# Minibinder mutations against a DUF2249 protein

The target is a DUF2249 domain-containing protein from Dokdonella sp.

Target sequence: MIAVVMRDPAHAVSTPCEADEIDLRNLLAPEPLMRTLGLARQLPQGGGFTVLTPRWPHPLLAALTELGLRHHGQLLADGSARIRIERPLATFLPG

Starting binder sequence: GEEEKEREELLVKLFKYILEDVIEESGNEEIYERHKEILERDDLTKEEMRKVFEEAEEIIPKAKDILESYWENFFGRR

Co-folded model of the target and the binder:
Amino acid sequence: MIAVVMRDPAHAVSTPCEADEIDLRNLLAPEPLMRTLGLARQLPQGGGFTVLTPRWPHPLLAALTELGLRHHGQLLADGSARIRIERPLATFLPG
Amino acid sequence: GEEEKEREELLVKLFKYILEDVIEESGNEEIYERHKEILERDDLTKEEMRKVFEEAEEIIPKAKDILESYWENFFGRR
Repeated sequence: MIAVVMRDPAHAVSTPCEADEIDLRNLLAPEPLMRTLGLARQLPQGGGFTVLTPRWPHPLLAALTELGLRHHGQLLADGSARIRIERPLATFLPG
Repeated sequence: GEEEKEREELLVKLFKYILEDVIEESGNEEIYERHKEILERDDLTKEEMRKVFEEAEEIIPKAKDILESYWENFFGRR
């Protein structure tokens, strides 16, 4: 079973971007925020997606809250953040 | 009508968050200091928002292109 951990320093476990995640880590403000909001606008009810941002995105999270979108963030080892964003099945959004 | 007012209020909040994002990441406190009182309000009028946008444009020229692009794209063209 050594083949799996053959280089255990393993290139320092870069934080991989999964196939269904959207990697925004190399963008400057306000690009990560704007692209995330654009994607969230397209979400169907009950839908969601995940973005990787260059750091903990305080203004983005505030904007998501204002839009009634659920978000769950985790700080990653390289200082970036992974943010899961979901449009709830709220019975009907006001407006 | 009231729907337009609610839409405008949302746009103002989103505009403020976009501007805050640019200010915080760039470290450009000049825009923050000039507008901190108005940026803390949640009742900006369209004219007040336009003025803040125009001043941001003078200090961060790229912000104009970015904000206008995402503003229109965010709401779609009709």

All structures and outcomes here come from computed predictions of the binding interface, not from measurement.

## 1. D21V + Y70I

D21V + Y70I scores far below the starting sequence. Binder Asp21 originally lies against target Leu33 and Pro59, and binder Tyr70 against target Met34. With shorter or uncharged branched side chains in their place, the binder has no reliably predicted position.

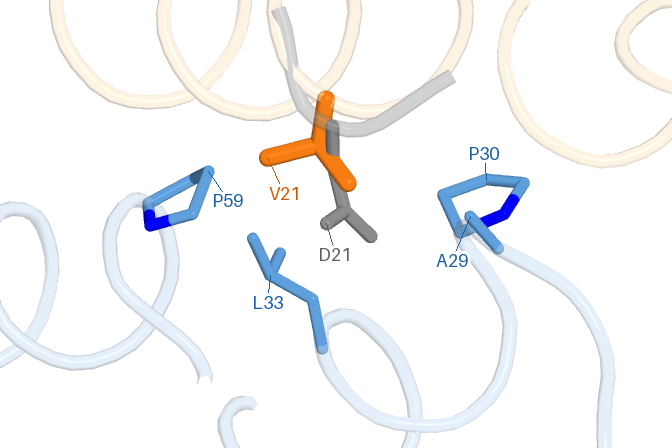
D21V, overlaid on the earlier pose, near target Leu33 and Pro59, with the old side chain gray, the new one orange and target residues blue. Each close-up shows one of several predicted models, with close polar atoms joined by dashes; the text follows the consensus of the predictions, so the two can differ.

## 2. L11A + S69R

The calculation favors L11A + S69R, which becomes the parent sequence. Binder position 11 makes no consistent target contact with either residue. The longer, positive Arg69 grazes target Glu31, suggesting a charge attraction, and binder Glu25 gains a hydrogen bond to the backbone of target Ala29.

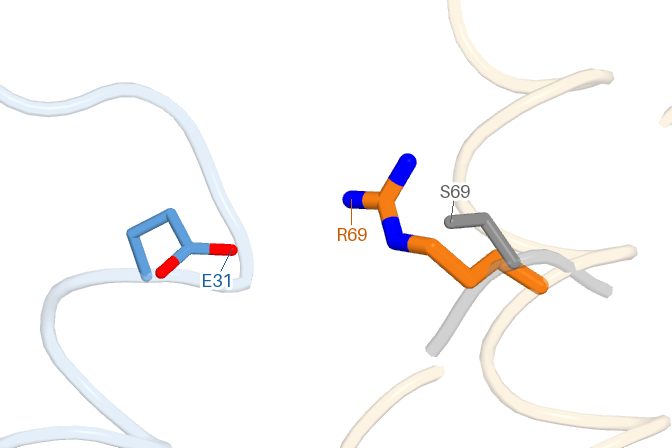
S69R near target Glu31, with the old binder overlaid on the new pose.

## 3. E25D + I66E + R69Y

E25D + I66E + R69Y is strongly disfavored. Its placement is uncertain, but the mutations shorten the binder side chain that reached target Ala29, put a charge where binder Ile66 met target Pro30, and remove the positive charge near target Glu31.

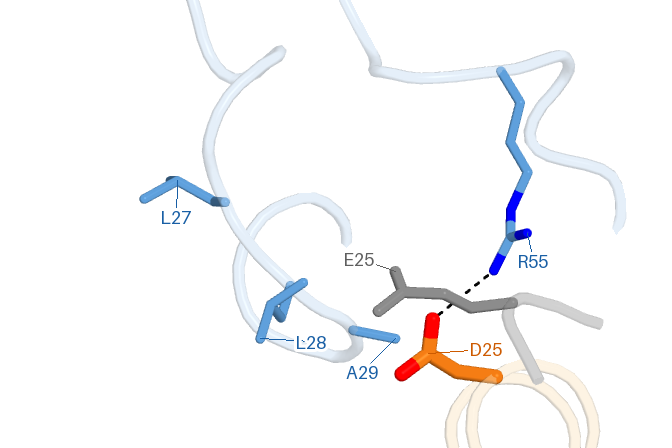
E25D near target Leu28 and Ala29.

## 4. Y17W + I18L + E24H

Y17W + I18L + E24H scores far below the parent sequence. Binder Leu18 still meets target Pro30 and Met34, but the bulkier Trp17 loses tyrosine's contacts with target Pro59 and Ala62 and its hydrogen bond to Glu66. Binder His24 gives up glutamate's salt bridge to target Arg55 and hydrogen bond to His58. Either set of losses could matter.

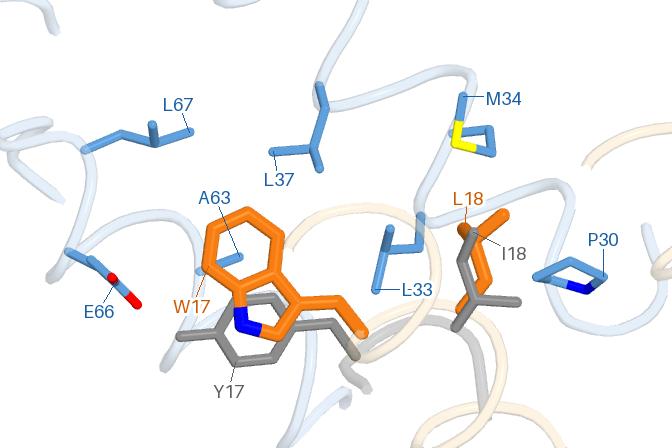
Y17W + I18L near target Pro30, Met34, Ala63 and Glu66.

## 5. E20I + E25A + I66S

E20I + E25A + I66S scores level with the parent sequence and is not retained. Binder Ile20 and Ser66 preserve contact with target Pro59 and Pro30, respectively. Binder Ala25 cannot hydrogen-bond to target Ala29 as glutamate did, so that bond appears dispensable here.

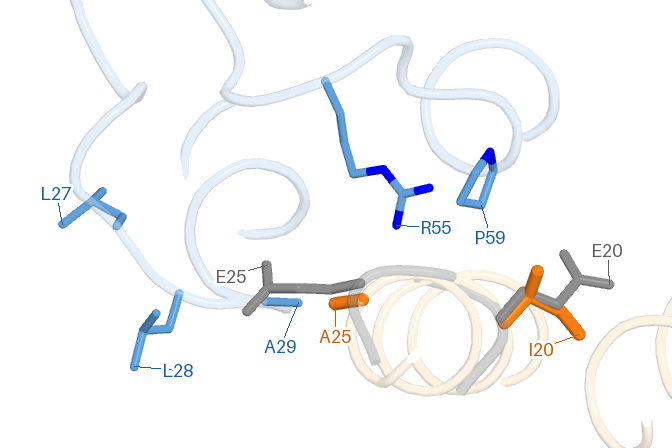
E25A + E20I near target Ala29, Arg55 and Pro59.

## 6. Y17M + E24I + Y70H

The calculation strongly disfavors Y17M + E24I + Y70H. In the parent sequence, binder Tyr17, Glu24 and Tyr70 make polar bonds to target Glu66, Arg55 and Glu31, respectively. Methionine and isoleucine cannot supply such bonds, histidine has a shorter reach, and no dependable complex emerges.

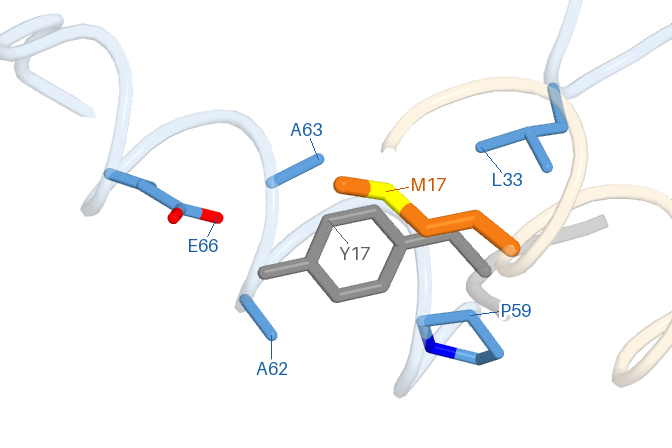
Y17M near target Pro59, Ala62, Ala63 and Glu66.

## 7. E24R + Y70K

E24R + Y70K also scores far below the parent sequence. Binder Arg24 may repel target Arg55, while Lys70 removes the aromatic ring from beside target Met34. The binding geometry is too uncertain to test either explanation.

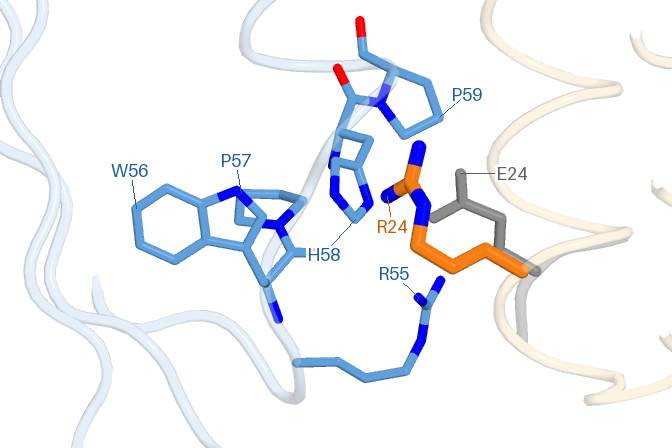
E24R, overlaid on the earlier pose, near target Arg55, His58 and Pro59.

## 8. I18W + D21Q + E25Y

I18W + D21Q + E25Y is heavily disfavored, and its docking is unresolved. Binder Asp21 forms a salt bridge with target Arg55 in the parent sequence, which neutral glutamine cannot do. The large rings at binder positions 18 and 25 may also crowd the target around Ala29 and Pro30.

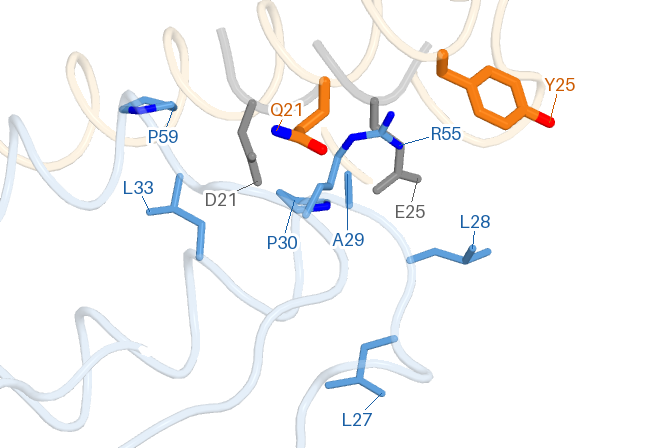
D21Q + E25Y near target Ala29, Leu33, Arg55 and Pro59.

## 9. E20L + D21L + E25N

E20L + D21L + E25N scores far lower than the parent sequence, with no settled placement. The binder loses acidic groups along its first helix. Since design 5 tolerates neutral residues at positions 20 and 25, losing the pairing of binder Asp21 with target Arg55 is the likeliest cause.

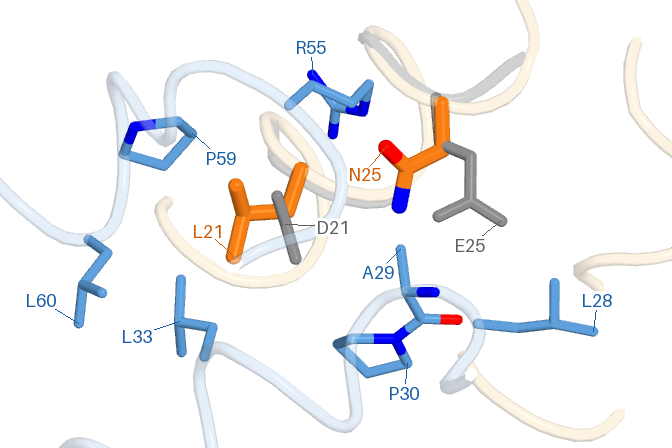
D21L + E25N, overlaid on the earlier pose, near target Ala29, Leu33 and Arg55.

## 10. E24L + E25L + I66L

The calculation places E24L + E25L + I66L far below the parent sequence. Leucine cannot reproduce binder Glu24's bonds to target Arg55 and His58 or Glu25's bond to Ala29, and it changes the shape facing target Pro30 at binder position 66. No trustworthy arrangement is predicted.

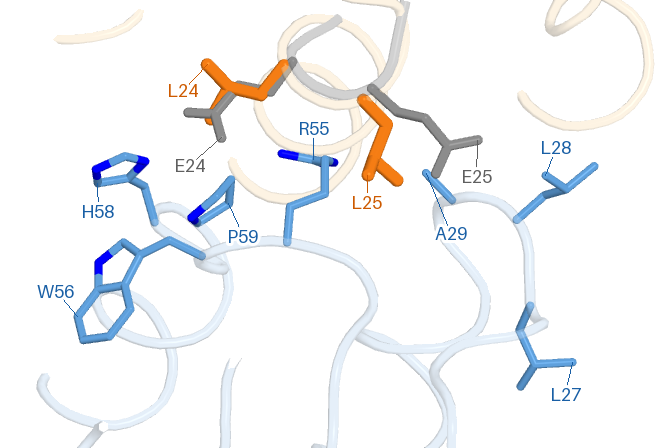
E25L + E24L, overlaid on the earlier pose, near target Ala29, Arg55 and His58.

## 11. Y17E + I18E

Y17E + I18E is strongly disfavored and has no well-defined binding mode. Binder Tyr17 covers target Pro59, Ala62 and Ala63, while binder Ile18 meets target Pro30 and Met34. Burying carboxylates against these nonpolar residues is probably costly.

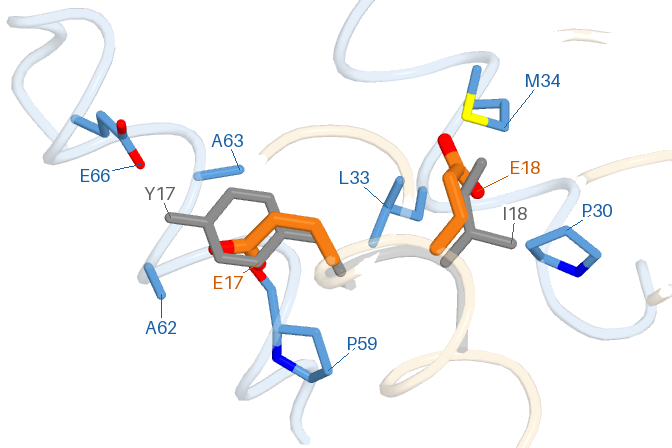
Y17E + I18E, overlaid on the earlier pose, near target Pro30, Met34, Pro59 and Ala63.

## 12. I18A + E25A

I18A + E25A scores above the parent sequence and replaces it. Binder Ala18 only brushes target Pro30, Leu33 and Met34, and Ala25 lightly contacts target Ala29 and Arg55. Smaller side chains may let the helix sit more comfortably, though the lighter contacts do not themselves explain the gain.

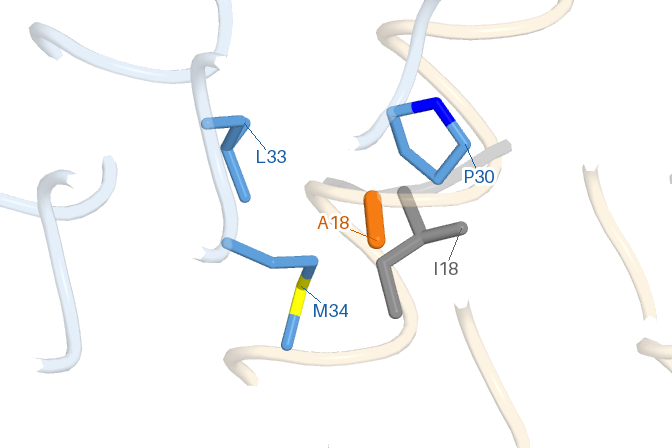
I18A near target Pro30, Leu33 and Met34.

## 13. Y17L + I66S + Y70F

Y17L + I66S + Y70F scores far below the new parent sequence. Binder Leu17 keeps contact with target Pro59, Ala62 and Ala63, and Phe70 with target Met34. Binder Ser66 even adds a hydrogen bond to target Glu31, so the contacts leave the drop unexplained.

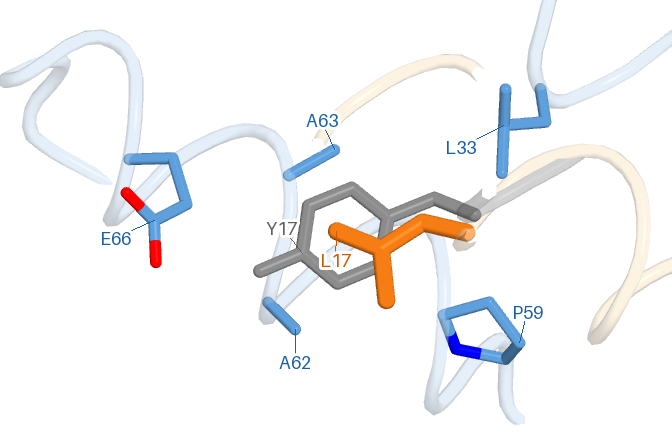
Y17L near target Pro59, Ala62 and Ala63.

## 14. F15G + V22L + E24M

The calculation strongly disfavors F15G + V22L + E24M. Binder Gly15 loses phenylalanine's contact with target Met34 and may loosen the helix. Binder Leu22 keeps target Pro30 but loses Ala29, while binder Met24 stays against target Pro59 without the salt bridge to Arg55.

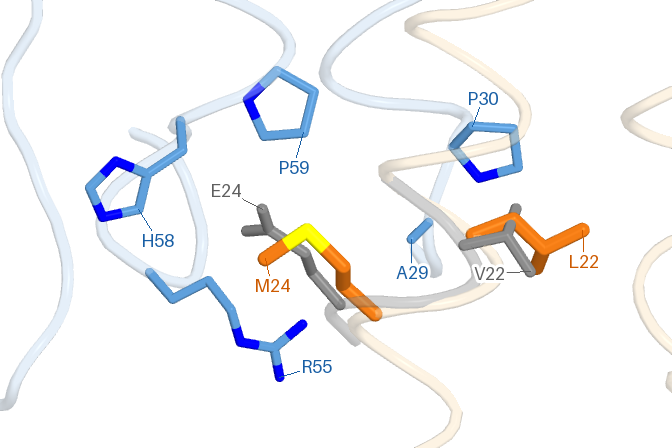
E24M + V22L near target Ala29, Pro30, Arg55 and Pro59.

## 15. S26H + K62Q

S26H + K62Q scores below the parent sequence. Binder position 26 has no consistent target contact before or after, and Gln62 loses only lysine's glancing contact with target Leu28. The interface offers little explanation.

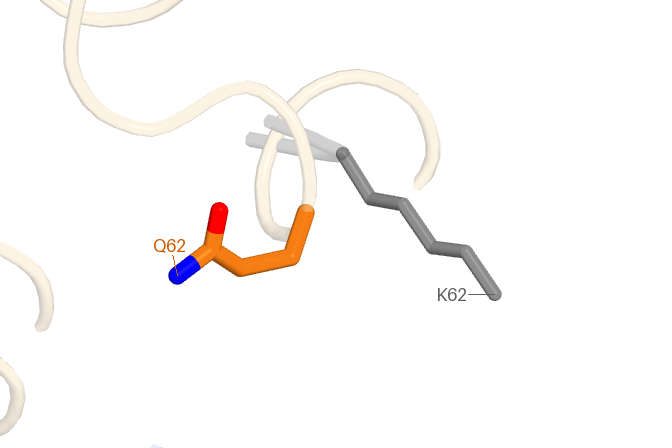
K62Q, with the old binder overlaid on the new pose and no target residue close enough to draw.

## 16. E20I + Y32K + I66S

E20I + Y32K + I66S is favored and becomes the parent sequence. Binder Ile20 offers target Pro59 a nonpolar partner, and Ser66 stays against target Pro30 while hydrogen-bonding to Glu31. Binder position 32 remains off the interface, and Leu14 gains contact with target Arg41. E20I and I66S also appear in the neutral design 5, so any benefit seems to depend on context.

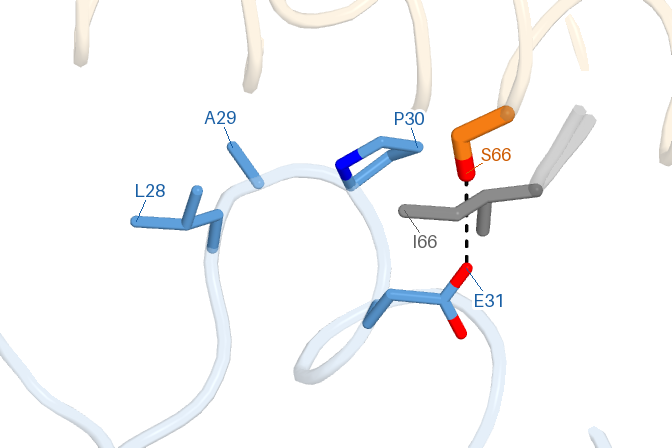
I66S near target Pro30 and Glu31.

## 17. Y17L + S26H + I38A

Y17L + S26H + I38A is disfavored by the calculation. Binder Leu17 retains target Ala63 but loses tyrosine's contacts with Pro59, Ala62 and Glu66. Binder His26 skims target Ala29, and Ala18 gains contact with target Pro30. Binder position 38 lies off the interface, where alanine might weaken the fold.

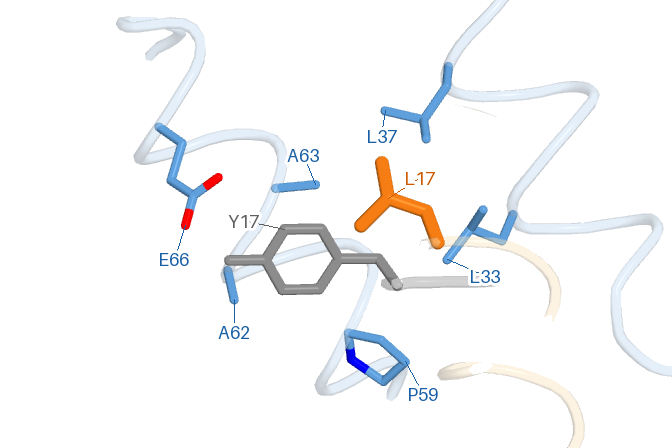
Y17L near target Pro59, Ala62, Ala63 and Glu66.

## 18. E9R + Y17L + Y70F

E9R + Y17L + Y70F scores above the parent sequence and is carried forward. Binder Leu17 covers target Pro59, Ala62 and Ala63. Binder Phe70 gives up tyrosine's hydrogen bond to target Glu31 and rests on the nonpolar Leu33 and Met34. Binder Asp21 gains a backbone hydrogen bond with target Arg55, while Ala18 and Phe74 lose contact with target Met34.

Binder Arg9 makes no consistent target contact. Yet E20I, Y32K and E9R are all that separate this sequence from design 13, which suggests that surrounding residues influence how well Leu17 and Phe70 work.

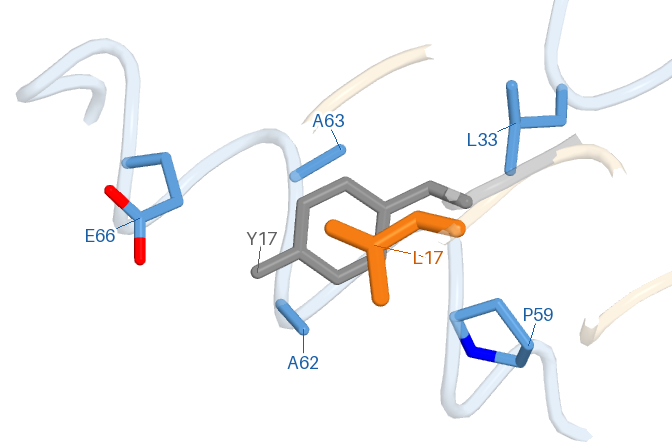
Y17L near target Leu33, Pro59, Ala62 and Ala63.

## 19. F53M + E55D + E68M

F53M + E55D + E68M scores below the parent sequence. None of these binder positions consistently touches the target before or after mutation, so the contacts do not account for the decline.

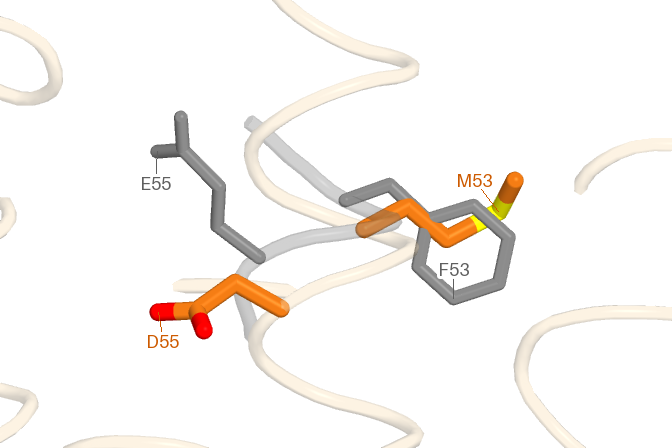
F53M + E55D, with no target residue close enough to draw.

## What the predictions favor

Design 18 is the best overall, scoring far above the start with a confidently predicted interface. It carries E9R + L11A + Y17L + I18A + E20I + I66S + S69R + Y70F, together with E25A and Y32K.

Final binder sequence: GEEEKERERLAVKLFKLALIDVIEASGNEEIKERHKEILERDDLTKEEMRKVFEEAEEIIPKAKDSLERFWENFFGRR

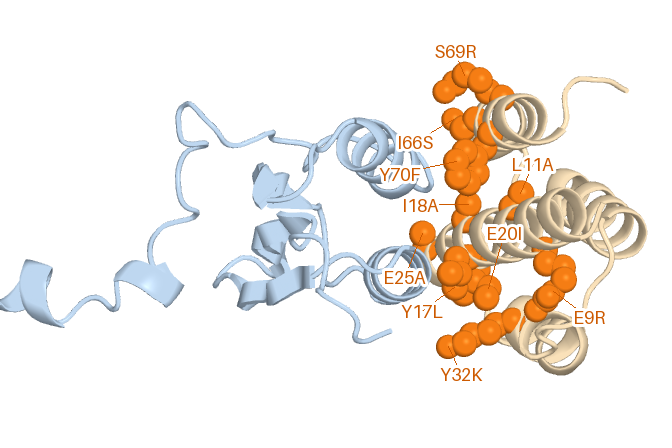
The final complex, with the target pale blue, the binder pale orange and side chains that differ from the start as orange spheres.

The predictions favor nonpolar side chains from the binder's first and fourth helices. Binder Leu14 and Leu17 cover target Pro59, Ala62, Ala63 and Leu67 between them. Binder Val22 and Leu67 meet target Pro30, and binder Phe70 lies on target Leu33 and Met34. Alanine suffices at binder positions 18 and 25.

Complementary polar groups border this surface. Binder Asp21 pairs with target Arg55, binder Lys13 with target Glu66, and binder Ser66 and Arg69 with target Glu31.

The calculation disfavors every design that replaces binder Asp21 or Glu24, although Glu24 is not among the final interface contacts. It also disfavors those with tryptophan or glutamate at binder positions 17 and 18, or without tyrosine or phenylalanine at 70. Because every design combines mutations, these preferences are inferences and may shift with the surrounding sequence.